Client: The target is a DNA-binding NtrC family response regulator from Amaricoccus, possibly just one domain of it: MKTSLTSLEDILLLEDDALISLDTEDMLLSLGAGRVHVAHSLDEAEGIIARQKLDAAVLDLVIGAARSEDLARRLVEQSMPVIFASGYGDVGAIAEGLEHVPTVRKPYSAQALEAALAAAFSGYKMN

The starting nanobody, numbered sequentially along its chain: DVQLVESGGGLVQPGGSLRLSCAASESIFRRKVMAWYRQGPGEQRELVAVIFSLGATTYADSVKGRFTISRDNAKNMVYLLMSNLRPEDTAVYYCNRLGREPWGQGTQVTVSS

Co-folded model of the target and the binder:
Amino acid sequence: MKTSLTSLEDILLLEDDALISLDTEDMLLSLGAGRVHVAHSLDEAEGIIARQKLDAAVLDLVIGAARSEDLARRLVEQSMPVIFASGYGDVGAIAEGLEHVPTVRKPYSAQALEAALAAAFSGYKMN
Amino acid sequence: DVQLVESGGGLVQPGGSLRLSCAASESIFRRKVMAWYRQGPGEQRELVAVIFSLGATTYADSVKGRFTISRDNAKNMVYLLMSNLRPEDTAVYYCNRLGREPWGQGTQVTVSS
């Protein structure tokens, strides 16, 4: 990407657990995010995406009874950096076209979250 | 005063090395993702390297393996160590809080025989 001026201002966080979302929001802000837009469901995430320009997304791979892979695919197709957060027992092949999406396993540290963000950022902002 | 001051540029032969420095005010630097950009003659500014607040880094493919970004959080400094320099690396180099105002004046790197 020769001419891209980019930002890490607005990050979508898809996480249905209130305590995990507060902790992760705090991590993202301390890592340099300007604002974190928390969604507790896919419907909330869709609403945020419709109203807000986003620079990156951290998506719980399994949220409630649903999986976030369809949302992730749309964001990746828009050249947005995306990472997945996976819990215990989240198994199965990652959907086609998402093999490059970094995944952090819960529970994750700020360092692991940062490393995943850097990897996702490289895939979309540095090439 | 909100300032970014780049330094360390100069004239160097192909294959040479330079170390760029960036002094940033604490309000720009603290806990933020910092980056080096460059702008060649008649070109738009392009991202070269990024360093995250805990030290994770990302590089443009054109400089990977040759350039190293680093930071000193205690001194509010960012560095770019450039090795094996090529004529196409000739540019004004800027450090920045990932594309946000303000921008410094930059430091000129010229690679020629």

Consultant: All structures and binding effects discussed here are computed predictions, with no measurements behind them.

Client: The first round makes p.Phe52Ile, p.Gly55Leu and p.Thr57Ala in the binder's CDR2. Phe52 lies against target Glu114, Leu117, Ala118 and Phe121, Gly55's backbone hydrogen-bonds to Glu114, and Thr57 grazes Ala118. What happens?

Consultant: Computed binding goes down sharply, and the starting design remains the template. No reliable pose emerges. Losing the aromatic ring or crowding the glycine's position could each be responsible.

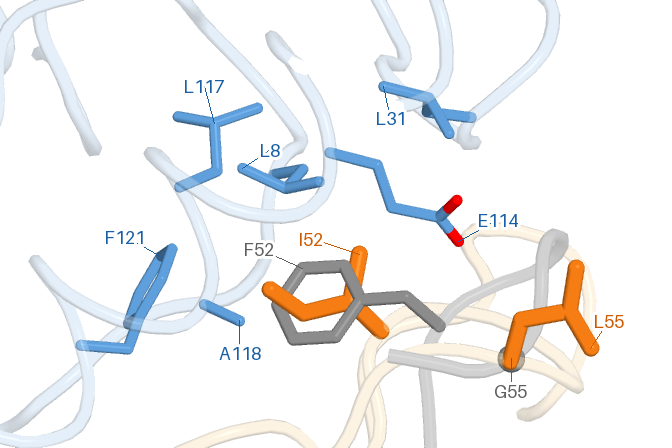
Binder p.Phe52Ile and p.Gly55Leu near target Glu114, Leu117, Ala118 and Phe121, with old side chains gray, new ones orange and target residues blue. Dashes in these pictures mark polar contacts in a single prediction; some don't hold up in repeat predictions, and the text doesn't count them.

Client: Next come p.Arg31Gly in CDR1, p.Ala56Asn in CDR2 and p.Arg100Gly in CDR3. Arg31 brushes target Ser30, Leu31 and Gly32, Ala56 touches Glu114 and bonds to it through the backbone, and Arg100 forms a salt bridge with Glu9.

Consultant: The set is predicted to be beneficial and becomes the template. Asn56 adds a side-chain hydrogen bond to target Glu114 and reaches Ala115, while Gly31 stays peripheral. The Arg100 bridge goes, but binder Gly99 gains a backbone bond to target Thr6. The new bonds may outweigh the losses, though no mutation is tested alone.

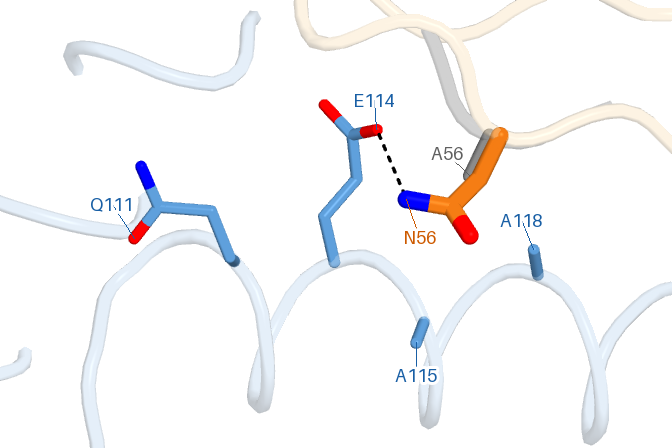
Binder p.Ala56Asn with target Gln111, Glu114, Ala115 and Ala118.

Client: What about p.Leu54Asn with p.Thr58Leu, both in CDR2? Leu54 nestles among target Leu31, Ala110, Gln111 and Glu114, bonding to the last through its backbone. Thr58 touches Ala118 and Ser122.

Consultant: That pair is far inferior by the score, so the template stays. Its placement is uncertain, but a polar asparagine may suit leucine's partly hydrophobic niche poorly.

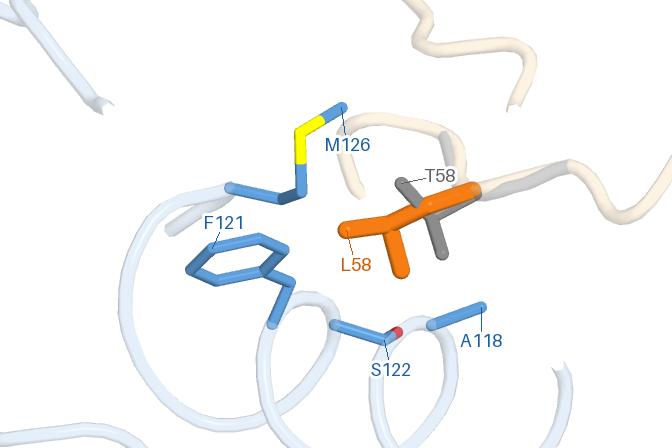
Binder p.Thr58Leu, overlaid on the template's pose, near target Ala118, Phe121, Ser122 and Met126.

Client: And p.Phe52Leu with p.Leu54Ile? Both original residues rest on the target helix bearing Glu114.

Consultant: Expect a much weaker binder, with no dependable pose; neither mutation is kept. Both replacements are hydrophobic, so shape probably matters: leucine lacks the flat ring, and isoleucine branches closer to the backbone.

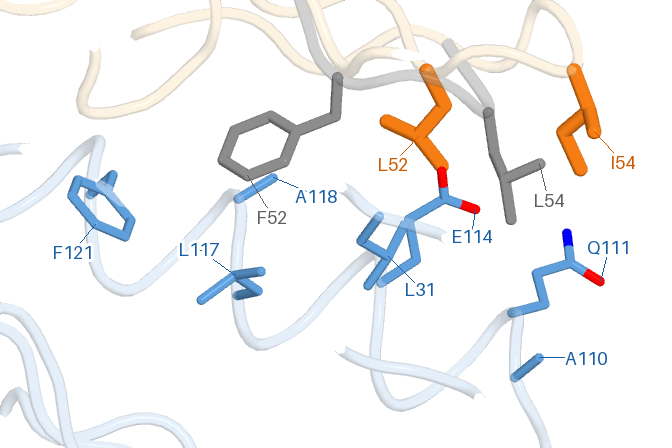
Binder p.Phe52Leu and p.Leu54Ile among target Leu31, Ala110, Glu114, Ala118 and Phe121.

Client: Suppose we combine p.Leu54Thr and p.Gly55Asn, where both backbones hydrogen-bond to target Glu114.

Consultant: This is predicted to be very harmful and is dropped. The complex cannot be modelled with confidence. Threonine offers less hydrophobic surface, and asparagine might disturb a turn that relies on glycine's flexibility.

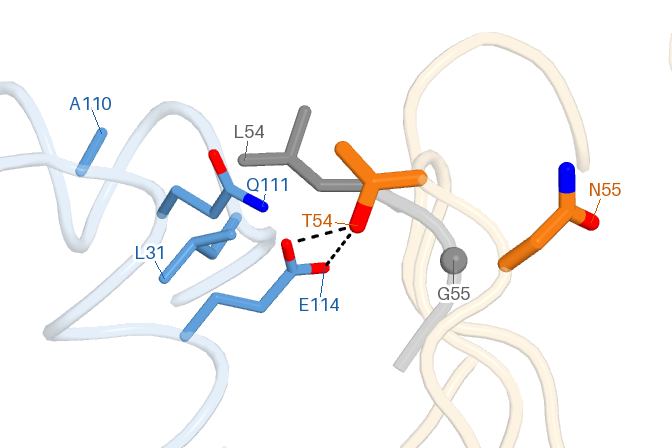
Binder p.Leu54Thr and p.Gly55Asn beside target Leu31, Ala110, Gln111 and Glu114.

Client: How about p.Phe52Pro plus p.Leu98Phe? Phe52 covers the target helix, and CDR3's Leu98 meets target Thr6, Ser7 and Phe121.

Consultant: Computed binding falls steeply, leaving the template unchanged. There is no trustworthy pose to inspect. Proline removes the ring and restricts the backbone, while phenylalanine may be too bulky at 98.

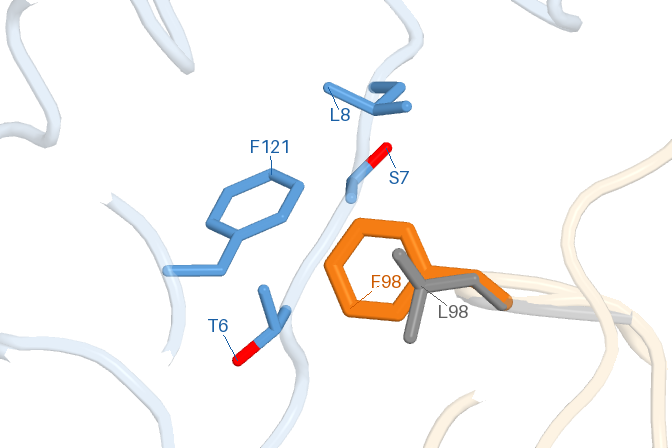
Binder p.Leu98Phe, overlaid on the template's pose, near target Thr6, Ser7, Leu8 and Phe121.

Client: Now take p.Val50Ile and p.Phe52Arg in CDR2. Val50 touches target Met126, and Phe52 spans Glu114 to Phe121.

Consultant: By the score, this variant is greatly inferior, and it is set aside without a settled pose. Although target Glu114 is acidic, Phe52's other neighbours are hydrophobic and probably accommodate a charge badly.

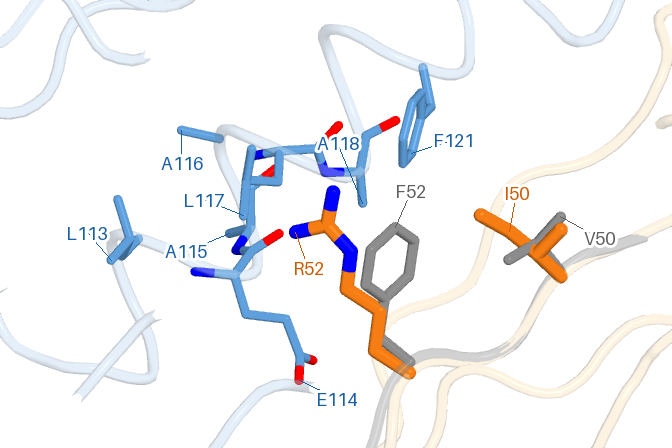
Binder p.Phe52Arg and p.Val50Ile, overlaid on the template's pose, by target Glu114, Leu117, Ala118 and Phe121.

Client: What do p.Asn56Gln and p.Gly99Asn do? Asn56 bonds to target Glu114 through both backbone and side chain, and Gly99 pairs with Thr6's backbone.

Consultant: They are predicted to be strongly deleterious and are not retained. Gln56 still touches target Glu114 and Ala115 but loses the side-chain bond, as does binder Ser53. Asn99 contacts target Thr6 and Ser7 without the backbone pairing. Hydrogen-bond geometry seems to matter more than simple contact here.

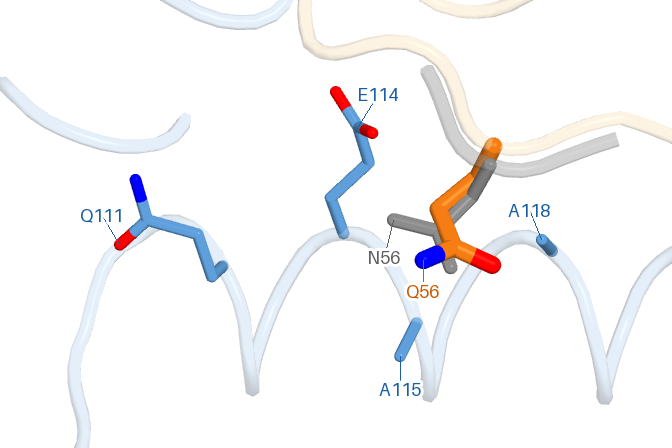
Binder p.Asn56Gln with target Gln111, Glu114, Ala115 and Ala118.

Client: Consider p.Tyr59Gly with p.Gly99Arg. CDR2's Tyr59 only skims target Ser122 and Met126, while Gly99 has its bond to Thr6.

Consultant: The result is expected to be a far weaker binder, so the template holds. Its docking is unresolved. Arginine may crowd the backbone pairing, or removing tyrosine may loosen the nanobody's own structure.

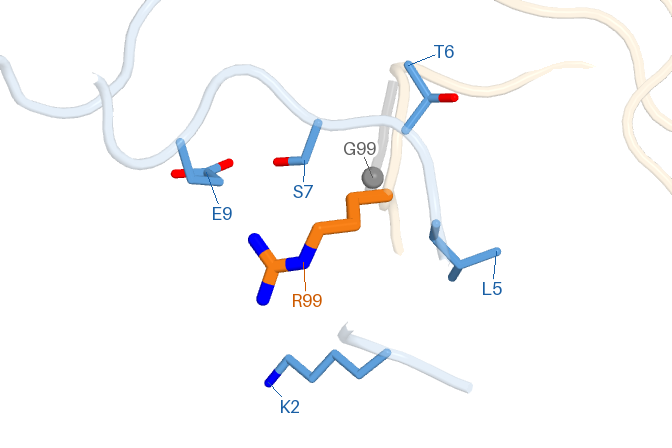
Binder p.Gly99Arg near target Lys2, Leu5, Thr6, Ser7 and Glu9.

Client: And p.Ile28Leu with p.Ser53Val? Ile28 in CDR1 has no persistent target contact. Ser53 in CDR2 bonds to target Glu114 through backbone and side chain.

Consultant: Computed binding goes up, making this the template. Val53 keeps the backbone bond and trades the hydroxyl's bond for contact with target Leu31, a plausible hydrophobic gain. Leu28 stays off the interface but cannot be ruled out as a contributor. Binder Gly99's bond to target Thr6 drops out of this model.

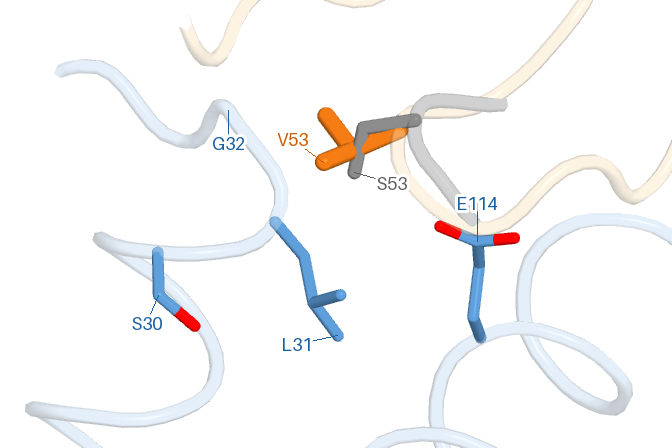
Binder p.Ser53Val with target Ser30, Leu31, Gly32 and Glu114.

Client: Next is p.Arg30Lys in CDR1 with p.Thr58Leu. Binder Arg30 makes no lasting contact, and Thr58 sits against target Ala118 and Ser122.

Consultant: This pair is superior by the score and becomes the template. Lys30 remains unengaged, and Leu58 touches target Ser122. Binder Leu47, in the framework, and Val50 gain contact with target Leu5, and Leu47's backbone bonds to Asn127, while Phe52 loses target Leu117 and Phe121. A small reseating may explain the gain. It also points to p.Leu54Asn as the earlier problem alongside p.Thr58Leu, although the template differs.

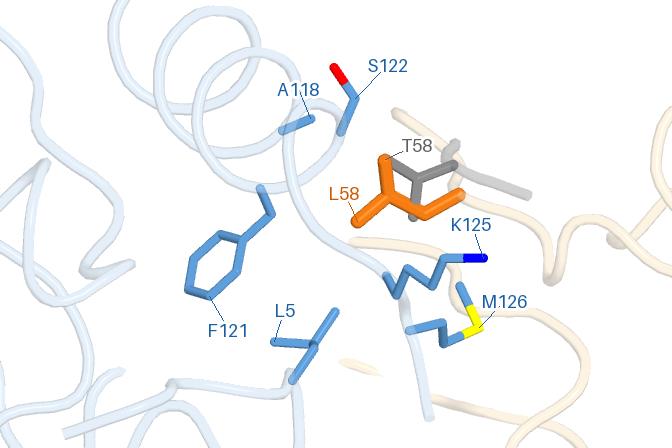
Binder p.Thr58Leu near target Leu5, Ala118, Phe121, Ser122 and Met126.

Client: What of p.Tyr59Phe and p.Arg97Val? Tyr59 grazes target Met126, and CDR3's Arg97 forms a salt bridge with Glu9 in this template.

Consultant: They are predicted to be harmful and are left out. Phe59 remains marginal, Val97 has no stable contact, and binder Val50 loses target Leu5. The missing salt bridge is the likeliest cause.

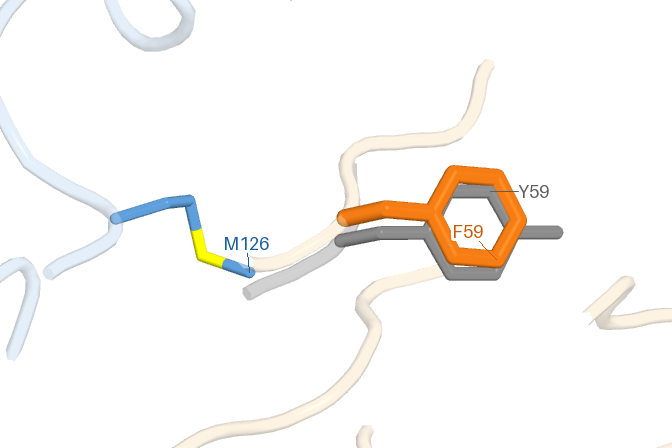
Binder p.Tyr59Phe beside target Met126.

Client: Then p.Leu58Met with p.Gly99Asn? Leu58 touches target Ser122, and Gly99 again shows its backbone bond to Thr6.

Consultant: This is expected to be a weaker binder, and the template stands. Met58 shifts to target Phe121 and Met126, while Asn99 touches Ser7 without bonding to Thr6. Both variants with Asn99 lose that bond, which suggests glycine suits the close backbone approach.

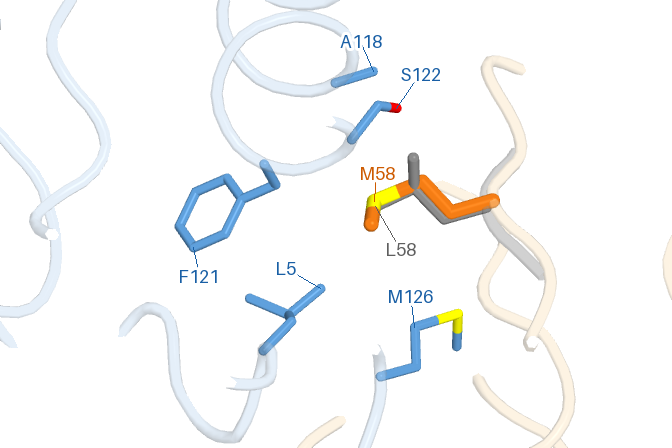
Binder p.Leu58Met near target Leu5, Ala118, Phe121, Ser122 and Met126.

Client: How do p.Val53Tyr and p.Asn56Val fare? Val53 meets target Leu31, Asn56 meets Ala115 and Ala118, and both bond to Glu114.

Consultant: Computed binding drops a long way, so neither carries forward. Tyr53 only brushes target Ser30 and Glu114, losing the Leu31 contact and backbone bond, perhaps because it is too large. Val56 keeps its backbone bond but has no side-chain donor.

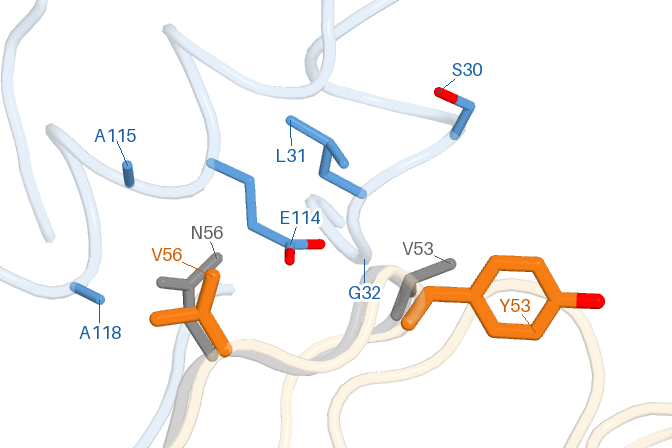
Binder p.Asn56Val and p.Val53Tyr near target Ser30, Leu31, Glu114, Ala115 and Ala118.

Client: And p.Val53Ala with p.Asn56Asp, replacing those same partners of target Leu31 and Glu114?

Consultant: The predicted effect is severely deleterious, and the template is unchanged. Both backbone bonds survive, but Ala53 no longer reaches target Leu31, and Asp56 puts a negative charge beside Glu114. Repulsion and lost packing probably both contribute.

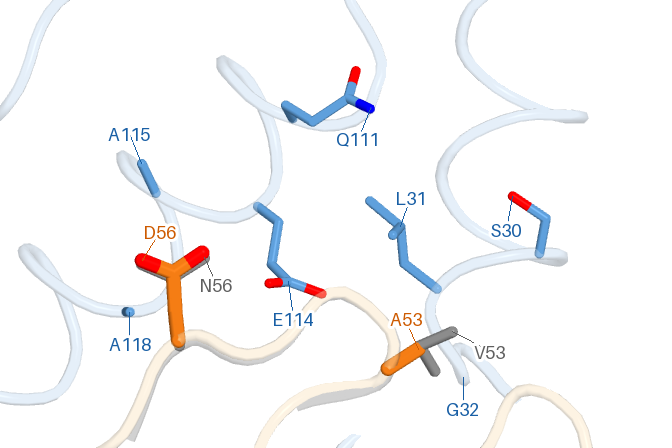
Binder p.Asn56Asp and p.Val53Ala near target Leu31, Gln111, Glu114, Ala115 and Ala118.

Client: What about p.Leu54Glu, p.Gly55Ile and p.Arg97Glu? Leu54 fills its niche by target Leu31, Gly55 bonds to Glu114, and Arg97 pairs with Glu9.

Consultant: The trio is markedly inferior by the score and is discarded. Glu54 retains only target Glu114, Ile55 loses its backbone bond, and Glu97 loses the salt bridge. Acidic side chains probably fit poorly near these target glutamates.

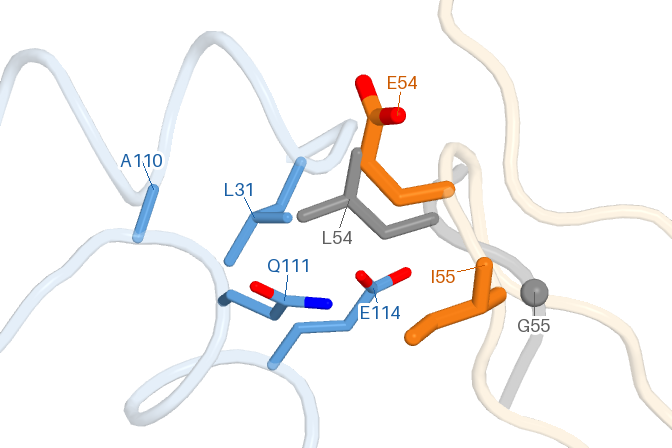
Binder p.Leu54Glu and p.Gly55Ile beside target Leu31, Ala110, Gln111 and Glu114.

Client: Which design is best overall?

Consultant: The template from round eleven, carrying p.Ile28Leu, p.Arg30Lys, p.Arg31Gly, p.Ser53Val, p.Ala56Asn, p.Thr58Leu and p.Arg100Gly. It is far superior to the start by the score, with a confidently modelled interface: DVQLVESGGGLVQPGGSLRLSCAASESLFKGKVMAWYRQGPGEQRELVAVIFVLGNTLYADSVKGRFTISRDNAKNMVYLLMSNLRPEDTAVYYCNRLGGEPWGQGTQVTVSS

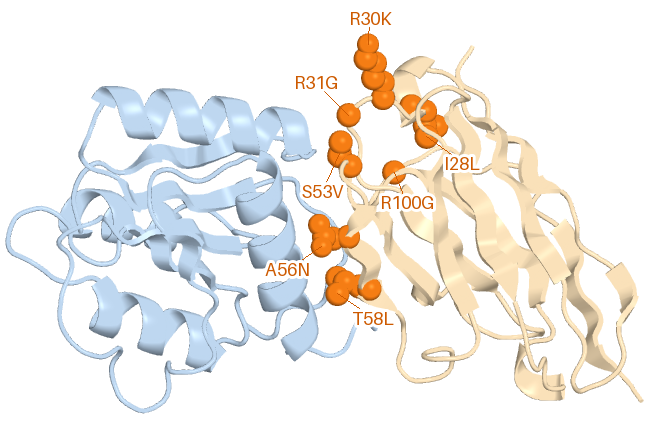
The whole final complex, with the target pale blue, the binder pale orange and side chains that differ from the start as orange spheres.

Client: So what does this target want from a binder?

Consultant: The predictions favor a CDR2 that wraps target Glu114 in backbone hydrogen bonds from binder positions 53 to 56. Around it they favor an aromatic Phe52 over target Ala118, a compact hydrophobic Val53 and a Leu54 against target Leu31, glycine at 55, and a short, neutral donor, Asn56. Binder Leu58 fits by target Ser122.

The target's N-terminal loop provides another anchor. Binder Leu47, Val50 and Leu98 gather at target Leu5, Gly99 pairs with target Thr6's backbone, and a positive Arg97 meets target Glu9.

The predictions argue against replacing binder Phe52 or Leu54, even conservatively, adding side chains at 55 or 99, putting a bulky ring at 53, or placing acids near the target's glutamates. Because every round combines mutations, each of these preferences remains an inference.